The starting design is an 85-residue helical minibinder directed at Immunity protein 26 of a polymorphic toxin system from Bacillota.

Target sequence: MDLLIKMKPSRKKRKAGEVFVLQPKEGIYFYGRVMKVNISIQRPGMSGWSLVYIYQNPTNELKLPNHLDNRELLIAPKIVNNQGWLKGYFCSIGHIPVKDEDYKKDYGFWDIVTKQYLDEEGKPISFTPTIYTDFGIGSYGSVAYDIKQVIDKKPSLLNT

Starting binder sequence: MKGPIKQLKKLSKAAENAGTLKEKKALVSDMVVLSFATVKDYPPQNKEYVAQLEEAGAFVRKNKLNKALKILNKIIKEFEVAEAQ

Co-folded model of the target and the binder:
Amino acid sequence: MDLLIKMKPSRKKRKAGEVFVLQPKEGIYFYGRVMKVNISIQRPGMSGWSLVYIYQNPTNELKLPNHLDNRELLIAPKIVNNQGWLKGYFCSIGHIPVKDEDYKKDYGFWDIVTKQYLDEEGKPISFTPTIYTDFGIGSYGSVAYDIKQVIDKKPSLLNT
Amino acid sequence: MKGPIKQLKKLSKAAENAGTLKEKKALVSDMVVLSFATVKDYPPQNKEYVAQLEEAGAFVRKNKLNKALKILNKIIKEFEVAEAQ
Repeated sequence: MDLLIKMKPSRKKRKAGEVFVLQPKEGIYFYGRVMKVNISIQRPGMSGWSLVYIYQNPTNELKLPNHLDNRELLIAPKIVNNQGWLKGYFCSIGHIPVKDEDYKKDYGFWDIVTKQYLDEEGKPISFTPTIYTDFGIGSYGSVAYDIKQVIDKKPSLLNT
Repeated sequence: MKGPIKQLKKLSKAAENAGTLKEKKALVSDMVVLSFATVKDYPPQNKEYVAQLEEAGAFVRKNKLNKALKILNKIIKEFEVAEAQ
């Protein structure tokens, strides 16, 4: 089940503020942004990965937007390894520095083992988040899976 | 580049050699979490693995750690086969 169209691979390291695109359908691009890098997850062997946001409002053009802070998220924030870029499913197009106000506050990660919500560092949160995804380190496949779930429920999200 | 399969194998070995129940439980719990995220990268097996990982998580909560580990080691082998293709 390959829900994303492959583009040009890259071995570059992730940087906070890095803007990338992913392409679930030919000619339709969603913007993503790397919000944090080298996350210190409080579990053995689960450190050094990135927090990414994927934004609504797709585009037909690979043009760096002036800003992304006025857009709603397409899917809940994700913790990802570098495989999407290494295999060309995520393609970097520029950089927009991350400001404190760019961070969403009402999200979390569901720990299937302990049945509680965590933040991106694996620490329990005291509220029930409005949006959430499974806690763990994903890649392009887990991003594509979440995008498919959202698009299947509201296909108009693909409208440019 | 060390993929999540190599990480899972390291965790499995550490869990088998853990000196306390608390340490073993933490390591097996981390295996479930890492496996759960990883399974979404290997369609079409996604649905089958999700159910097995939920079962493994339940075994961890009940301190039946060897049963959870058995499920996880089987899934790791299947991830290796899928990645090799």

All structures and effects described here are computed predictions, and no binding has been measured.

Binder helix 2 forms most of the interface. Its Val32, Val33 and Ala37 rest against target loop residues Val113, Phe135, Gly136 and Ile137, while its Asp30 and Lys40 form salt bridges with target Arg43 and Asp134. Helix 3 brings Glu54, Val60 and Arg61 alongside the target segment from Ile112 to Lys115. Each round mutates the best design so far, called the template, and is compared with it.

## Round 1: Q7L and L34F

The Q7L/L34F variant is predicted to underperform the template in binding the target. In the template, binder Gln7 (helix 1) grazes target Gly45 and Trp49, and binder Leu34 (helix 2) grazes target Met46 and Ile137. The variant cannot be placed reliably, so its contacts offer no explanation. Neither mutation is kept.

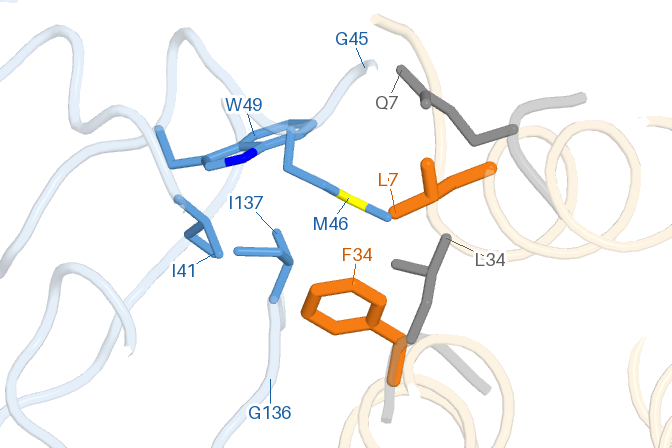
L34F and Q7L near target Gly45, Met46, Trp49 and Ile137, with old side chains in gray, new ones in orange and target residues in blue. Each close-up shows one of several predicted models, with close polar atoms joined by dashes; the description keeps to bonds found in a majority of the models.

## Round 2: D30S and F36H

The D30S/F36H variant is predicted to engage the target far more strongly than the template does. On helix 2, Ser30 gives up the aspartate's salt bridge to target Arg43, instead lying against target Pro44 and hydrogen bonding to its backbone. Binder Leu11, Ala26 and Leu27 also reach that proline, suggesting that the smaller residue lets the loop settle closer. Binder His36 keeps the phenylalanine's contact with target Asp134 and adds Ile112. The effects cannot be separated, and both mutations enter the template.

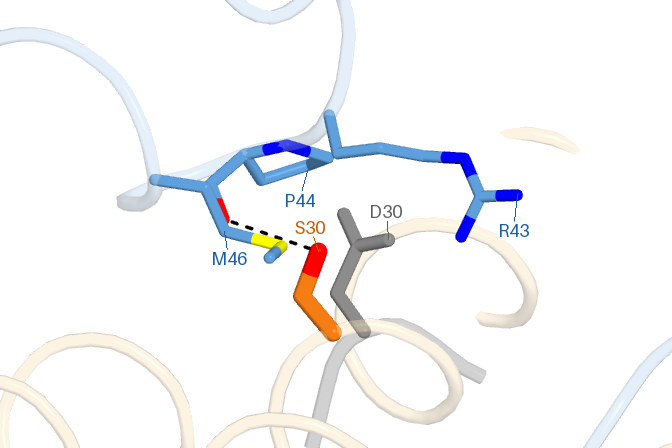
D30S with target Arg43, Pro44 and Met46.

## Round 3: L34K and V60F

Much weaker binding to the target is computed for L34K with V60F. Binder Leu34 now sits against target Met46 and Ile137, whereas Lys34 only skims that region, and its charge probably suits these nonpolar neighbours poorly. On helix 3, Phe60 meets target Val113 as the valine does, although its bulk may also contribute. The template is unchanged.

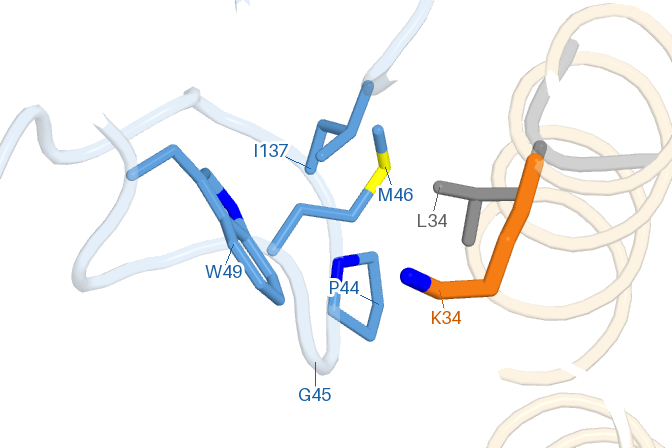
L34K with target Gly45, Met46, Trp49 and Ile137.

## Round 4: A37D and G57K

The modelled binding of the A37D/G57K variant falls far below the template's. Binder Ala37 fits against target Gly136 and Ile137, and Gly57 on helix 3 lies just within reach of target Val113. Neither replacement holds a stable contact, and the binder shifts, separating its Ser30 from target Pro44. One or both sites may lack room for a larger, charged residue. Both mutations are dropped.

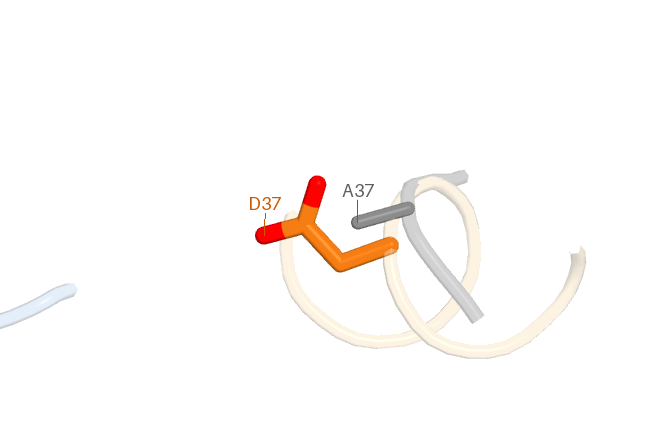
A37D, with the old binder laid onto the new pose and no target residue close enough to be drawn.

## Round 5: L34S and A37L

The L34S/A37L variant is expected to engage the target about as strongly as the template does. Binder Ser34 loses the leucine's contacts with target Met46 and Ile137, while binder Leu37 keeps the alanine's partners and extends to target Asp134 and Gly138. A loss and a gain may cancel, or both may be minor. The template stays.

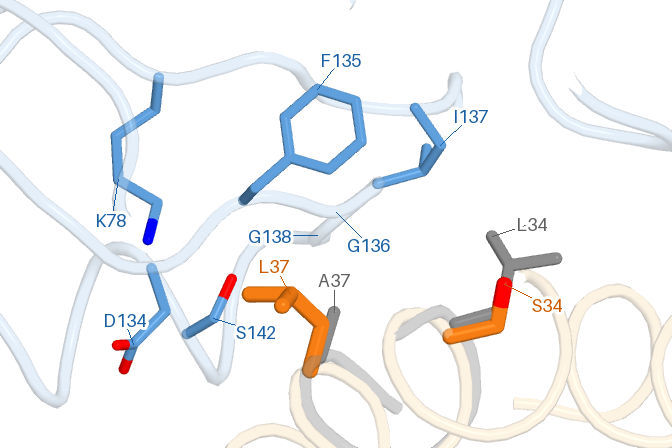
A37L and L34S with target Asp134, Gly136, Ile137 and Gly138.

## Round 6: V32M and V33W

For V32M with V33W, the computed result is much weaker binding. On helix 2, Met32 retains target Ile112 and Val113. Binder Trp33 keeps target Met46 and Phe135 and adds Arg43, Val113 and a hydrogen bond to Asp111. However, binder Ser30, Ala37 and Arg61 all lose interactions, which suggests that the added bulk disturbs the surrounding fit. Neither mutation is retained.

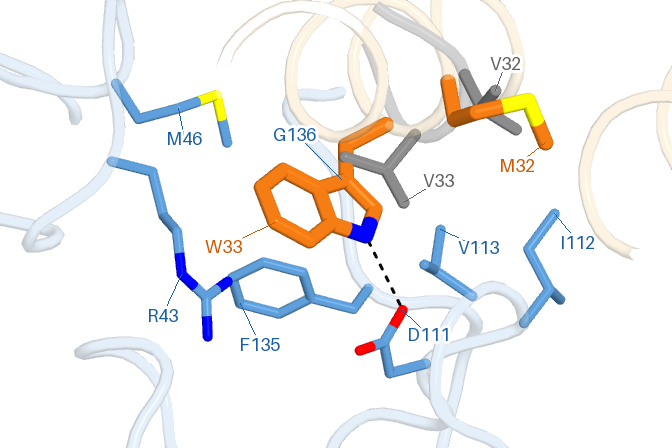
V33W and V32M with target Arg43, Met46, Asp111, Ile112, Val113 and Phe135.

## Round 7: L34I and A37S

The predicted binding of the L34I/A37S variant parallels the template's. Binder Ile34 keeps target Met46 but loses Ile137. Binder Ser37 remains against target Gly136 and hydrogen bonds to the Ile137 backbone, which an alanine side chain cannot do. The new bond may offset the lost packing. The template is unchanged.

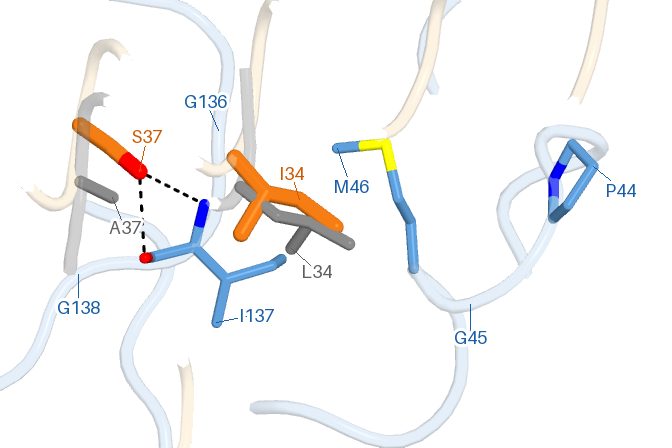
A37S and L34I with target Met46, Gly136 and Ile137.

## Round 8: A37S and P43F

The A37S/P43F variant is predicted to engage the target more strongly than the template does. Binder Ser37 again bonds to the backbone of target Ile137, this time with binder Leu34 intact. Nearby, binder Asp41 loses its bond to target Gly141 but gains contact with Gly138 and a bond to the Ser139 backbone. In the binder loop, Phe43 has no lasting partner, whereas Pro43 touches target Met1. A better polar fit is plausible, though an indirect effect of Phe43 cannot be excluded. Both mutations enter the template.

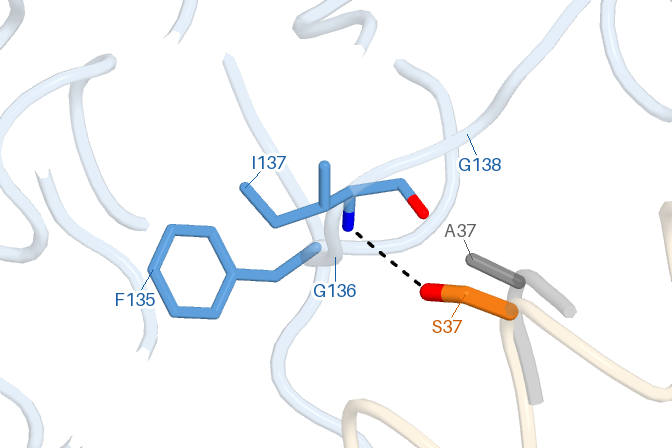
A37S with target Phe135, Gly136, Ile137 and Gly138.

## Round 9: V32T and I71L

Essentially unaltered binding is computed for V32T with I71L. Binder Thr32 keeps target Val113 and loses Ile112, and its valine-like shape may be why it is tolerated. Position 71, on helix 4, makes no persistent target contact with either side chain. Neither mutation is carried forward.

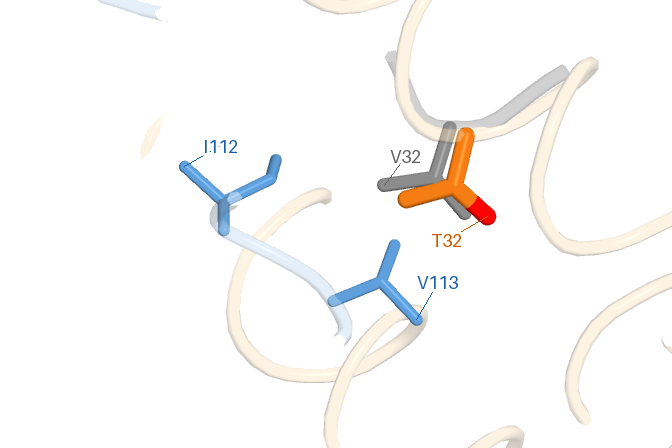
V32T with target Ile112 and Val113.

## Round 10: K40E and D41P

The K40E/D41P variant is predicted to underperform the template in binding by a wide margin. Binder Lys40 forms salt bridges with target Asp134 and Asp146, whereas Glu40 puts a negative charge beside them. Binder Pro41 touches target Gly141 and Ser142 but lacks the aspartate's hydrogen bonds to Ser139 and Ser142. Repulsion, lost bonds and proline strain in helix 2 could all contribute. The template stays.

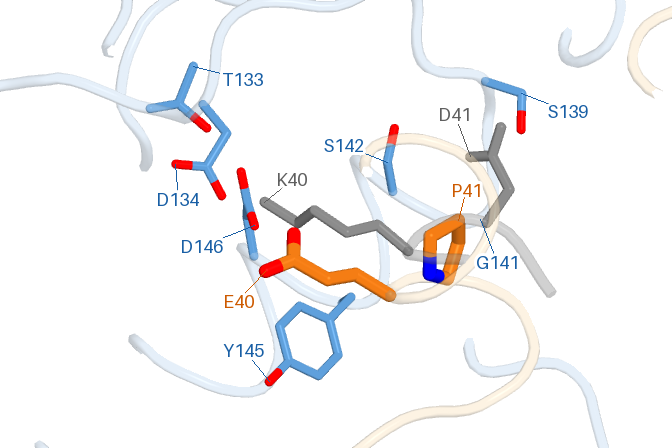
D41P and K40E with target Asp134, Ser139, Ser142 and Asp146.

## Round 11: V33K and R61A

The V33K/R61A variant is expected to engage the target far less strongly than the template does. In the template, binder Val33 nestles against target Met46 and Phe135, and binder Arg61 hydrogen bonds to the backbone of target Ile112 and Val113. No dependable placement emerges for the variant, so charge in a nonpolar site and lost backbone bonds remain only possible causes. Both mutations are dropped.

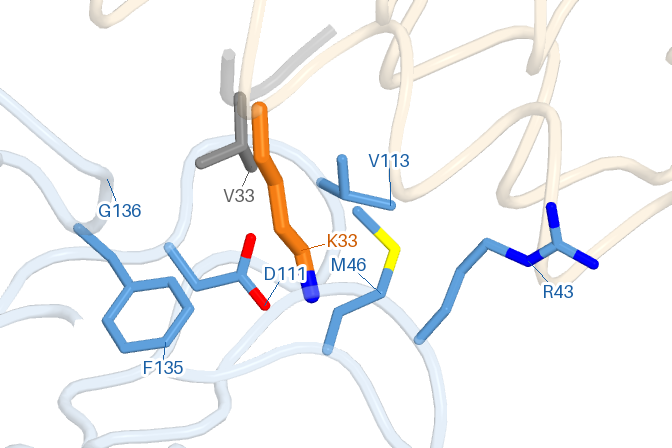
V33K with target Arg43, Met46, Asp111 and Phe135.

## Round 12: K40T and E54F

For K40T with E54F, computed binding is about the same as the template's. Binder Thr40 exchanges salt bridges to target Asp134 and Asp146 for contact with Ser142 and Tyr145. On helix 3, Phe54 exchanges a salt bridge to target Lys115 for contact with Ile112. These charge pairs appear replaceable, perhaps because new packing compensates. The template is unchanged.

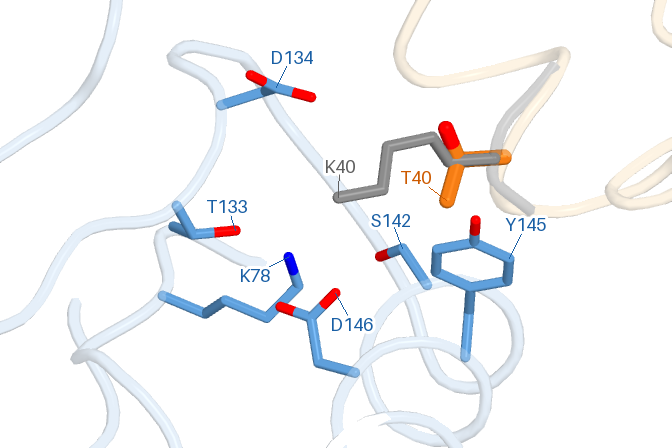
K40T with target Asp134, Ser142, Tyr145 and Asp146.

## Round 13: L34F and V60A

The modelled binding of the L34F/V60A variant falls far short of the template's. Binder Phe34 keeps target Ile137 but loses Met46, and binder Ala60 scarcely reaches target Val113, against which the valine rests. Binder Asp41 also loses a hydrogen bond to target Ser142. Poorer nonpolar packing at either mutated site could be responsible, and neither mutation is kept.

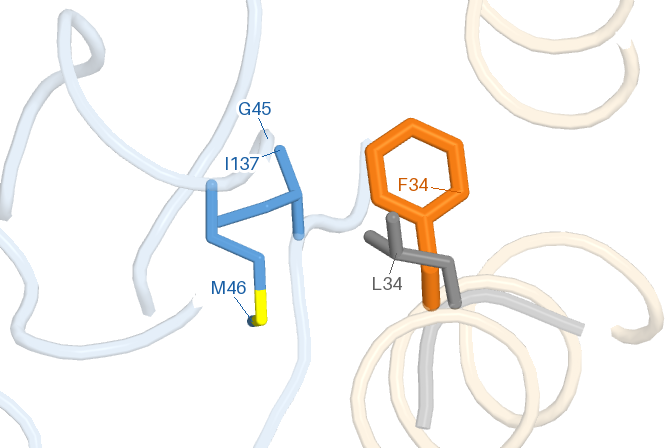
L34F with target Gly45, Met46 and Ile137.

## Round 14: S29F and L53W

The S29F/L53W variant is predicted to engage the target much less strongly than the template does. Binder Ser29 (helix 2) and Leu53 (helix 3) only brush the target. Phe29 makes fuller contact with target Arg43, Asp111 and Val113, as binder Trp53 does with target Ile112. Yet the binder moves: its Leu11 leaves target Pro44, and its Val32 leaves target Ile112 and Val113. The large rings seem to displace existing packing. The template stays.

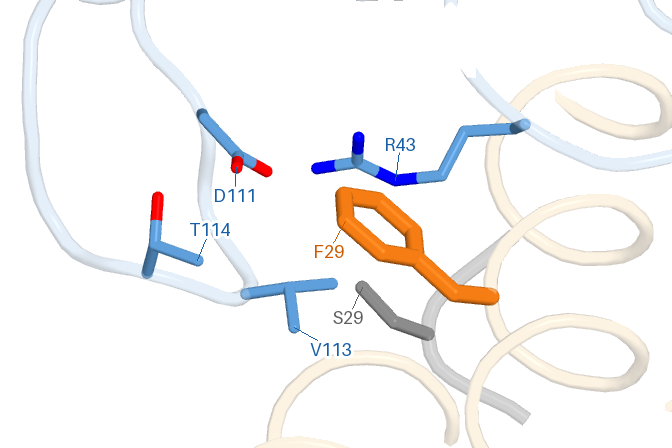
S29F with target Arg43, Asp111, Val113 and Thr114.

## Round 15: V32Y and K40N

Much weaker binding is computed for V32Y with K40N. In the template, binder Val32 lies against target Ile112 and Val113, and binder Lys40 pairs with target Asp134 and Asp146. The variant's position is too uncertain to assign contacts. Since round 12 tolerates losing the lysine, crowding by tyrosine is a reasonable but unproven cause. Neither mutation is retained.

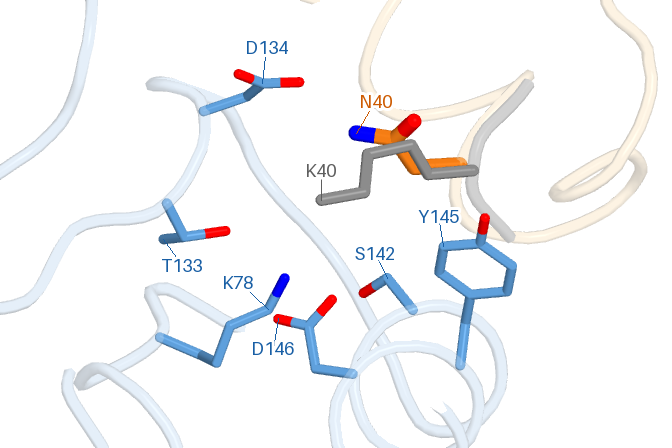
K40N with target Lys78, Asp134, Ser142, Tyr145 and Asp146.

## The final design

The best design in the series is the round 8 variant, carrying D30S, F36H, A37S and P43F. It ranks far above the starting design, and its interface is predicted with confidence.

Final binder sequence: MKGPIKQLKKLSKAAENAGTLKEKKALVSSMVVLSHSTVKDYFPQNKEYVAQLEEAGAFVRKNKLNKALKILNKIIKEFEVAEAQ

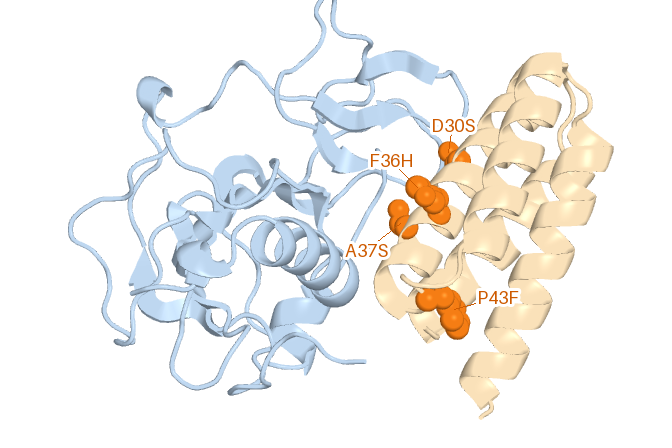
The final complex, with the target in pale blue, the binder in pale orange and side chains that differ from the start as orange spheres.

## What the target wants from a binder

The predictions favor a helix 2 that fits closely against the target's loops. Serines at binder positions 30 and 37 bond to the backbone at target Pro44 and Ile137, and binder His36 touches target Ile112 and Asp134, although none is tested alone. Moderately sized aliphatic residues suit the nonpolar surface: binder Val33 and Leu34 cover target Met46, Phe135 and Ile137, while binder Val32 and Val60 meet target Val113. Threonine is tolerated at position 32.

Around this core, the favored design keeps binder Asp41 bonded to target Ser139 and Ser142, and binder Arg61 bonded to the backbone of target Ile112 and Val113. The salt bridges from binder positions 40 and 54 appear exchangeable for packing.

With the caution that all mutations come in pairs, the predictions disfavor charge at binder positions 33, 34 and 37, an acid at 40 combined with proline at 41, and aromatic rings at 29, 32, 33 and 34. They favor side chains that preserve the fit of their neighbours over larger ones that gain contacts at their neighbours' expense.